# A minibinder at the strands of a SNED1 fibronectin domain

Target, a fibronectin type-III domain of human Sushi, nidogen and EGF-like domain-containing protein 1 (SNED1): PPTALKMERVEESGVSISWNPPNGPAARQMLDGYAVTYVSSDGSYRRTDFVDRTRSSHQLQALAAGRAYNISVFSVKRNSNNKNDISRPAVLLARTRPR

Starting minibinder: HSLSESELHRIQEQFAEIGDDFVRREKRKGRKSFSRRALRRLRRRLERARRRFIREYGVDDAESERRISQAANVALQIAKWNISQ

Predicted complex (target, then binder):
Amino acid sequence: PPTALKMERVEESGVSISWNPPNGPAARQMLDGYAVTYVSSDGSYRRTDFVDRTRSSHQLQALAAGRAYNISVFSVKRNSNNKNDISRPAVLLARTRPR
Amino acid sequence: HSLSESELHRIQEQFAEIGDDFVRREKRKGRKSFSRRALRRLRRRLERARRRFIREYGVDDAESERRISQAANVALQIAKWNISQ
Repeated sequence: PPTALKMERVEESGVSISWNPPNGPAARQMLDGYAVTYVSSDGSYRRTDFVDRTRSSHQLQALAAGRAYNISVFSVKRNSNNKNDISRPAVLLARTRPR
Repeated sequence: HSLSESELHRIQEQFAEIGDDFVRREKRKGRKSFSRRALRRLRRRLERARRRFIREYGVDDAESERRISQAANVALQIAKWNISQ
């Protein structure tokens, strides 16, 4: 799974996150990208964004102010396997700034 | 036609939206996992979308088809994770 998932910046309507890219060229070669899922704590908002394999950061936008979000980052494997196409996620709880 | 990276990204997002819709529906019912019937419906919706994307984008090479199929499977697996959260 991705490691060192952290918040870089927290705003009223957005959160920037970052993580460590995979170590070594073989691991990078197997990597097809990342999926970032974020869910408001009350479950009313859910979205998944896909992030290119060359990136290790992402900006979550259009979030409600003063709201908590559960963020999950999955690595996506290049080779298809019904049981192992995605990693276990790195997870983070973030709260946007109040208005 | 071989699928471009930007076209694949758009397809991935559309598959993700299908999965997210199913998760929202099941969570409104208080469920923490898909029933056999719900999972069958999700697989069917993803399969219909896969066929539509291949047709609409004019995909004719095996690697592009494989990548589309992988994207559908990734969306399914993410939905199965998300419903349990």

The site lay mainly on the target's strands. Binder helix 1 ran along target Arg46, Thr48 and Phe50, while helix 3 covered the hydrophobic target residues Phe50, Phe74, Val76, Ile86 and Pro89 and reached their polar surroundings. All structures here were predicted, and every verdict on binding was computed from them rather than measured. Each round altered the baseline, the best design up to that point.

## Helix 3 and the target's hydrophobic face

In round 1, Q70N+I78W sharply lowered predicted affinity relative to the starting baseline. Binder position 70 traded hydrogen bonds to the backbone of target Lys77 and Arg78 for one to Asn84, and position 78 moved from target Ile86 to Ser72 and Phe74. The binder docked differently, perhaps to accommodate the bulky tryptophan.

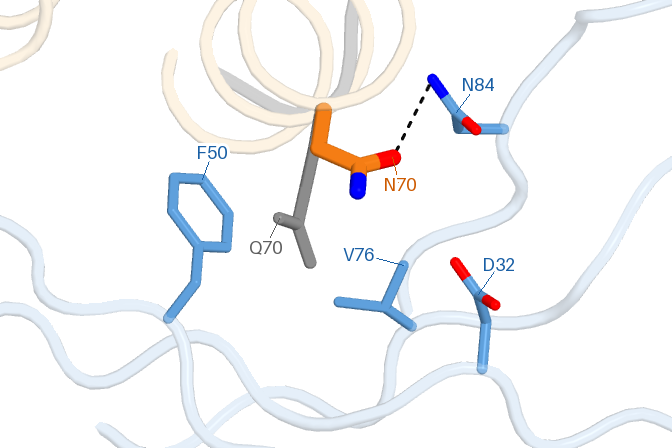
Q70N near target Val76 and Asn84, with the old binder overlaid on the new pose (old side chain gray, new orange, target residues blue). Here and below, any dashes link polar atoms that lie close in one sampled model; some don't hold up in repeat predictions, and the text doesn't count them.

With V74L+N82M in round 2, we saw looser predicted binding. Binder Leu74 still met target Phe50 and Val76 but lacked valine's contact with Ile86, while binder Met82 settled against target Thr37. Adding hydrophobic bulk did not pay, though either substitution could have been responsible.

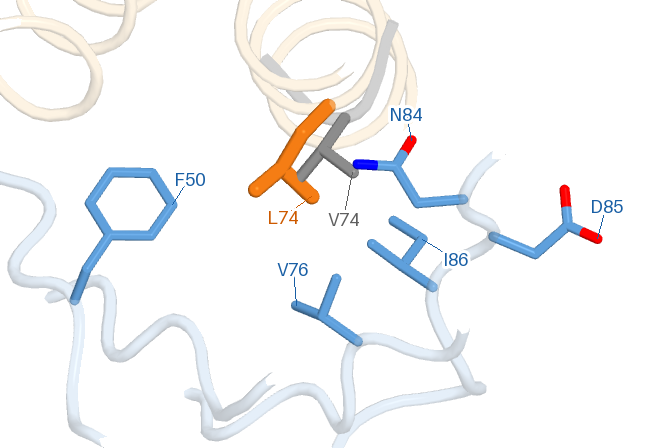
V74L beside target Phe50, Val76 and Ile86.

Judged against the baseline, round 3's N73S+I78L variant had a looser modelled hold. Binder Ser73 lay against target Ile86, giving up asparagine's hydrogen bond to target Asp85, and position 78 left Ile86 for target Thr37 and Phe74. The binding arrangement changed too, making local causes hard to separate.

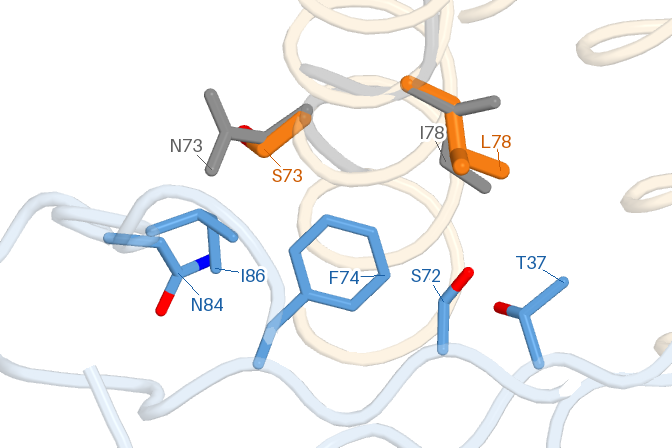
N73S+I78L near target Thr37, Phe74 and Ile86, with the old binder overlaid on the new pose.

Round 4's R24Q+E63D+Q77A+N82Y made for a worse predicted binder. Binder Ala77 still touched target Ile86 but lost glutamine's hydrogen bond to the backbone of target Asp85, one plausible cost. Binder Gln24, Asp63 and Tyr82 offered little or no contact, and the binder shifted on the site.

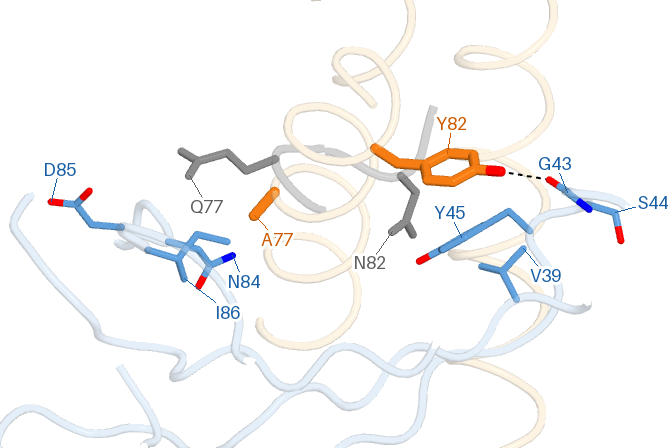
Q77A+N82Y with target Val39, Asp85 and Ile86.

## Polar contacts along both helices

In round 5, H9E+R67F seemed to hurt predicted binding badly. Binder His9 had rested on target Phe50 and bonded to its backbone, and binder Arg67 had formed a salt bridge with target Asp32. The variant could not be placed reliably, so its own contacts were unknown.

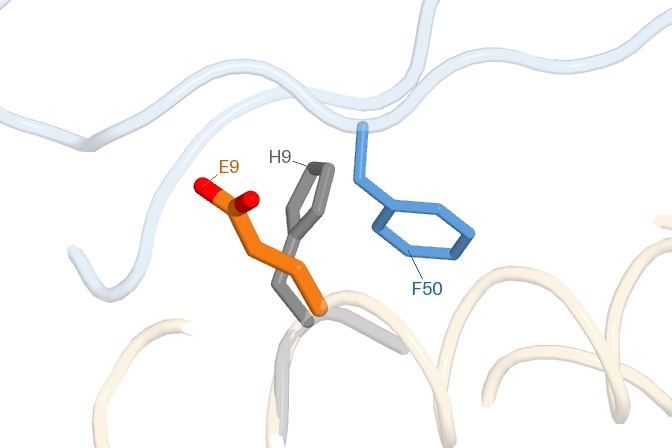
H9E beside target Phe50, with the variant overlaid on the earlier pose.

Round 6's V23E+R67N+V74K+Q77T dropped computed affinity far below baseline, again with no trustworthy placement. Binder Val74 had sat among target Phe50, Val76 and Ile86, where burying a charged lysine would probably be costly. However, the variant also removed binder Arg67, the partner of target Asp32, and no substitution was tested alone.

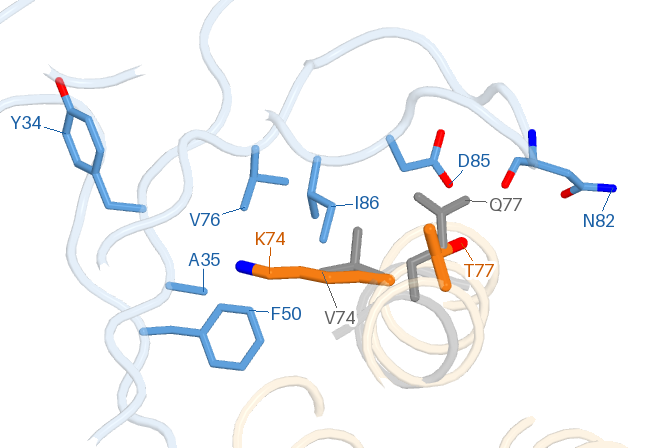
V74K+Q77T near target Phe50, Val76 and Ile86, with the variant overlaid on the earlier pose.

When round 7 introduced E13Q+Q70A, we saw much tighter predicted binding, and both were carried forward. Binder Glu13 had only grazed target Phe50, whereas Gln13 hydrogen-bonded to the backbone of target Thr48 and Phe50 and to Asp49. An amide can donate hydrogen bonds as a carboxylate cannot, and it probably also avoided repulsion from Asp49. Binder Ala70 exchanged glutamine's backbone bonds for packing against target Asn84, and may have contributed too.

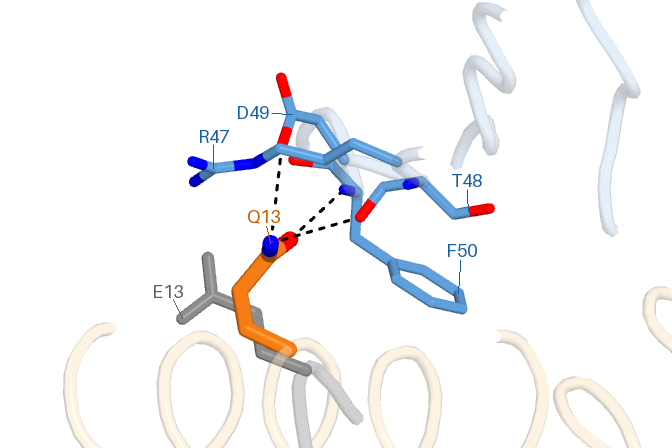
E13Q alongside target Thr48, Asp49 and Phe50.

Against this new baseline, the N73D variant of round 8 had a looser predicted hold. Binder Asn73 had hydrogen-bonded to the backbone of target Asn84, a residue Asp73 scarcely reached. That bond may have mattered in this particular design.

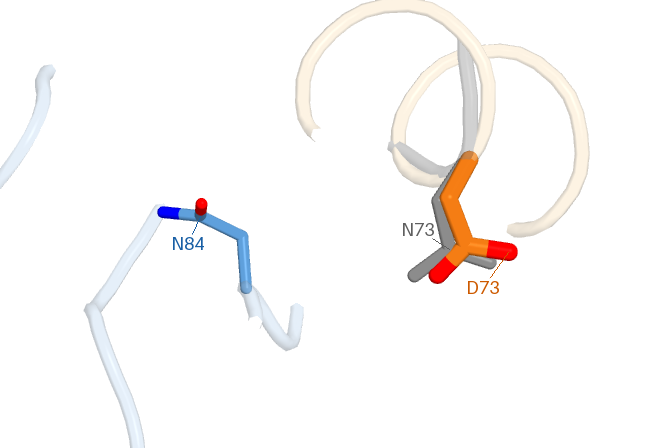
N73D next to target Asn84.

In round 9, R66E left predicted binding essentially unchanged and was not kept. Binder Arg66 had been near the similarly charged target Arg78, while Glu66 merely brushed target Asn82. Removing an apparent repulsion brought no benefit.

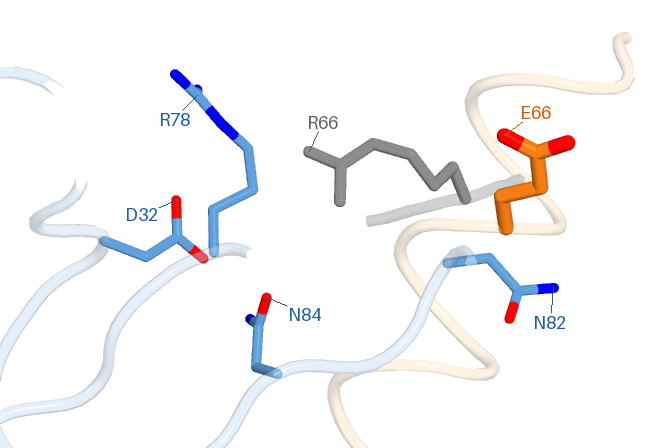
R66E with target Arg78 and Asn82.

Round 10's N82D appeared to hurt modelled binding. Binder Asn82 had packed against target Thr37 and hydrogen-bonded to it; Asp82 instead formed a salt bridge with target Arg46, which lost its packing with binder Arg24. The new charge pair apparently did not repay what it displaced.

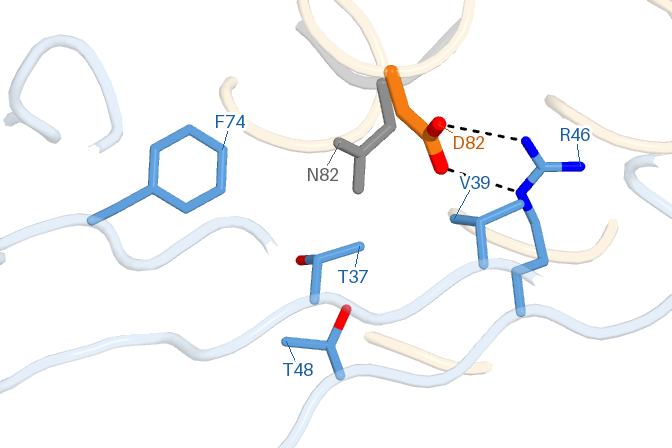
N82D near target Thr37 and Arg46.

In round 11, R24S raised predicted affinity and entered the baseline. Binder Arg24 had lain against target Arg46 and bonded to its backbone. Ser24 also hydrogen-bonded to Arg46, but without a positive charge, and binder Lys27 no longer sat close to that arginine. Reduced repulsion was a likely explanation.

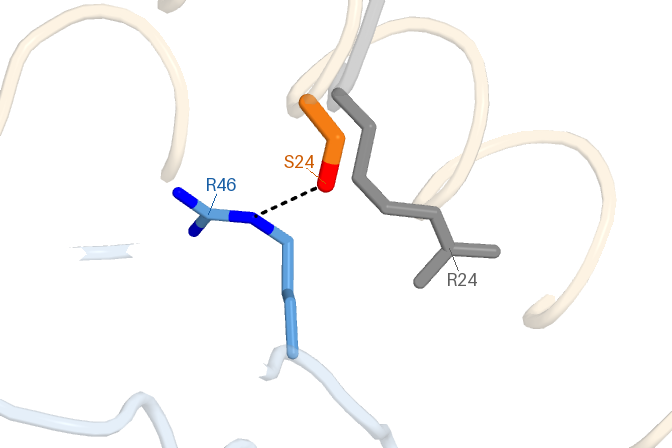
R24S facing target Arg46.

## Around target Phe50 and Asn84

With Q12V+A16I+V23M+R66K in round 12, we saw much looser computed binding. Binder Val12 and Met23 kept their target partners, Phe50 and Arg46, while binder Lys66 lost arginine's bond to the backbone of target Asn82. Binder Ile16 reached target Phe50 as well as Thr48, but binder Val74 left Phe50 and Ser24 lost its hydrogen bond. Extra bulk on helix 1 may have disturbed the fit.

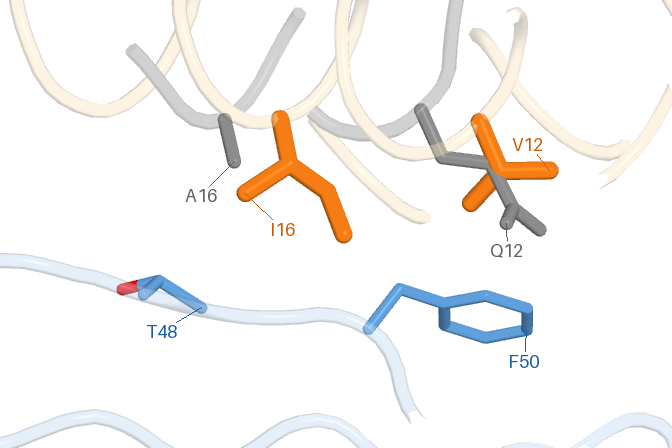
Q12V+A16I beside target Thr48 and Phe50.

In round 13, the I78L variant's predicted hold was neither firmer nor looser than the baseline's, so isoleucine stayed. Both side chains touched target Phe74 and Ile86, with leucine exchanging Phe50 for Ala35. This patch seemed to accept either similarly sized hydrophobic residue.

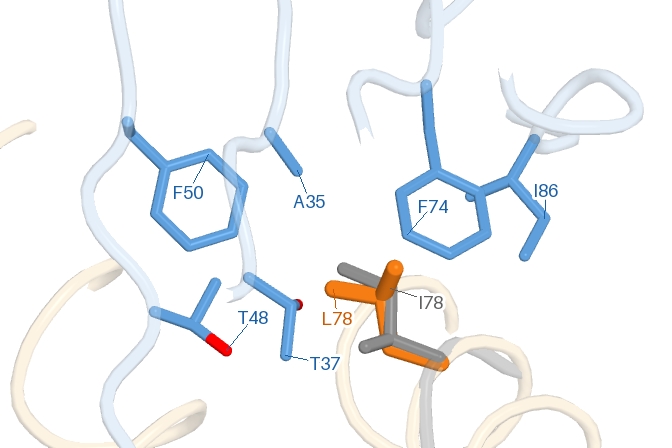
I78L among target Ala35, Phe50, Phe74 and Ile86.

Round 14 retried N73D, which now made for a roughly unchanged predicted binder and was not kept. The bond to the backbone of target Asn84 vanished just as in round 8. The baselines differed only by R24S, and the contacts did not explain the differing outcomes.

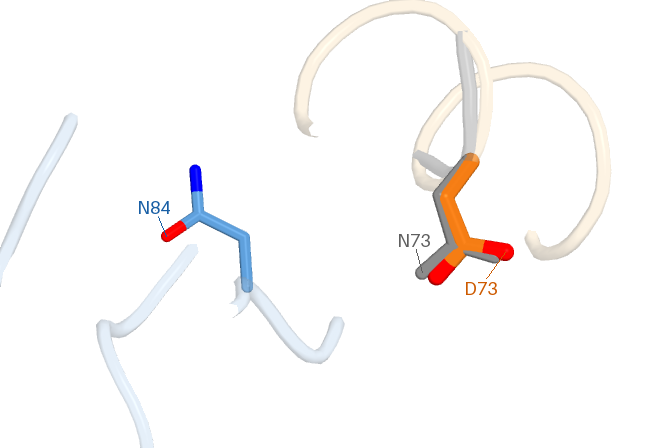
N73D with target Asn84.

Round 15's Q12I+Q13M seemed to do great harm to predicted binding. Binder Ile12 still met target Phe50 and binder Met13 still met target Asp49, but glutamine's hydrogen bonds to that strand were gone. Binder Val74 and Ile78 also came away from Phe50. This suggested an anchoring role for the amide at position 13, though the pair did not isolate it.

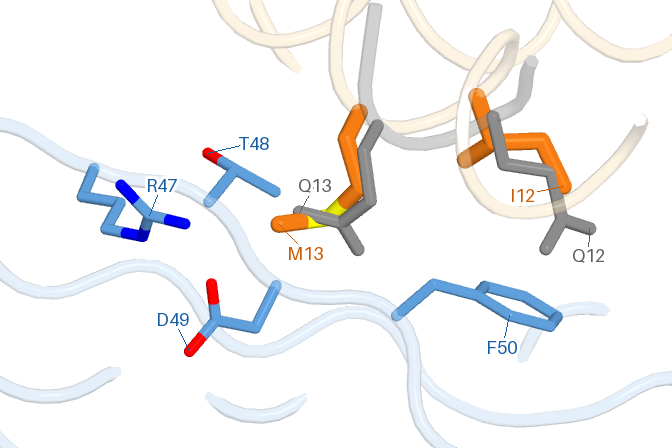
Q12I+Q13M along target Thr48, Asp49 and Phe50.

In round 16, V74T kept computed affinity near baseline, and valine was retained. Binder Thr74 preserved the packing against target Phe50 and Val76, probably because it shares valine's branched shape. Its added hydrogen bond to target Asn84 gave no net gain.

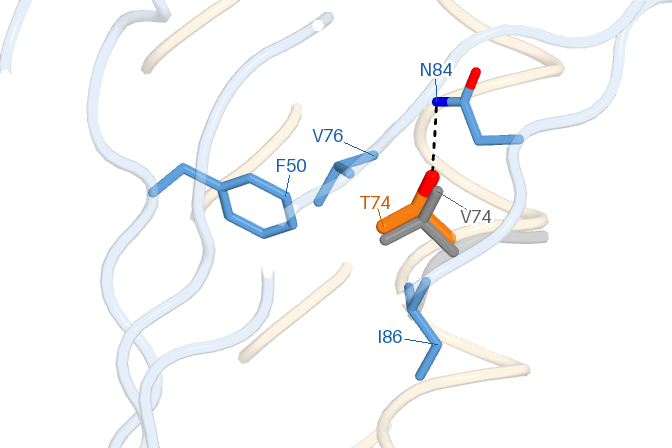
V74T near target Phe50, Val76 and Asn84.

On introducing Q12K+S69D+A70I+N73D in round 17, we saw tighter predicted binding, and all four joined the baseline. Binder Lys12 stayed against target Phe50, and binder Ile70 against target Asn84. Binder Asp69, like the serine before it, had no lasting contact, and Asp73 again lost the backbone bond. Isoleucine may have covered more surface than alanine, but the contacts offered no clear explanation.

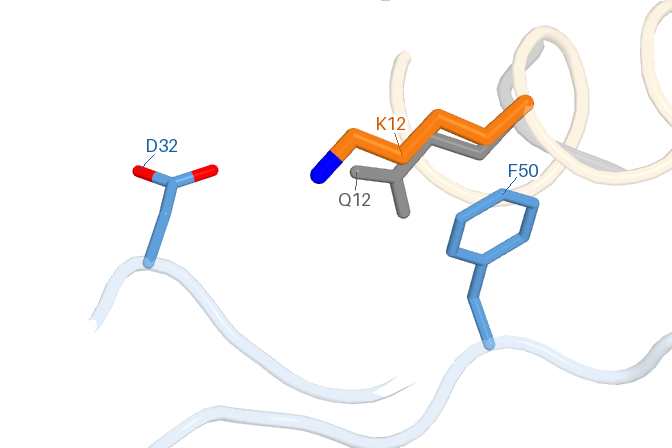
Q12K with target Asp32 and Phe50.

## Helix 1 at target Arg46

Judged against that baseline, round 18's D20Y+S24Y variant had a far looser predicted hold. Binder Asp20 had packed against target Arg46 and Arg47 and hydrogen-bonded to the backbone and side chain of Thr48; Tyr20 only leaned on target Val39 and Arg46. Binder Tyr24 lost serine's bond to Arg46, and binder Gln13 lost its bonds to the target backbone. The large rings probably pushed the helix off the strand.

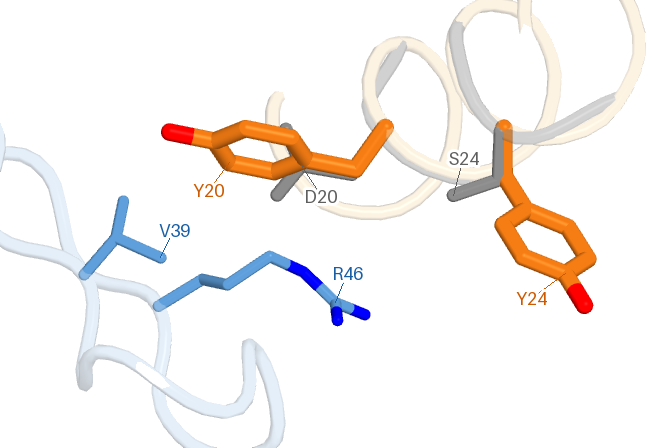
D20Y+S24Y near target Val39 and Arg46, with the old binder overlaid on the new pose.

## The whole interface

The best design came from round 17 and carried Q12K+E13Q+R24S+S69D+Q70I+N73D. It had a confidently modelled interface and was predicted to bind far better than the starting design.

Final sequence: HSLSESELHRIKQQFAEIGDDFVSREKRKGRKSFSRRALRRLRRRLERARRRFIREYGVDDAESERRIDIAADVALQIAKWNISQ

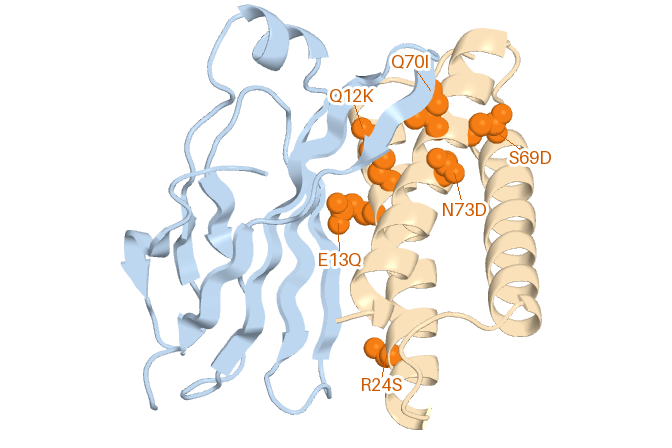
The final complex, with the target pale blue, the binder pale orange and side chains that differ from the start as orange spheres.

On helix 1, the predictions favored polar side chains that hydrogen-bond along the target strand from Arg46 to Phe50: glutamine at 13, aspartate at 20 and a small, neutral serine at 24. Binder His9, Lys12, Ala16 and Val23 supplied packing around them.

On helix 3, they favored a compact branched residue at 74 against target Phe50 and Val76, isoleucine or leucine at 78 against target Ile86, and asparagine at 82 facing target Thr37. Binder Gln77 bonded to the target backbone, Ile70 met target Asn84, and binder Trp81, never varied, covered target Phe74, Arg88 and Pro89. Binder position 66 tolerated a charge reversal, while aspartate at 73 depended on context.

The predictions disfavored aspartate at binder position 82. On the weaker evidence of combined substitutions, they also argued against large rings at 20, 24 or 78, more bulk at 16, lysine at 74, and losing the amide at 13 or 77.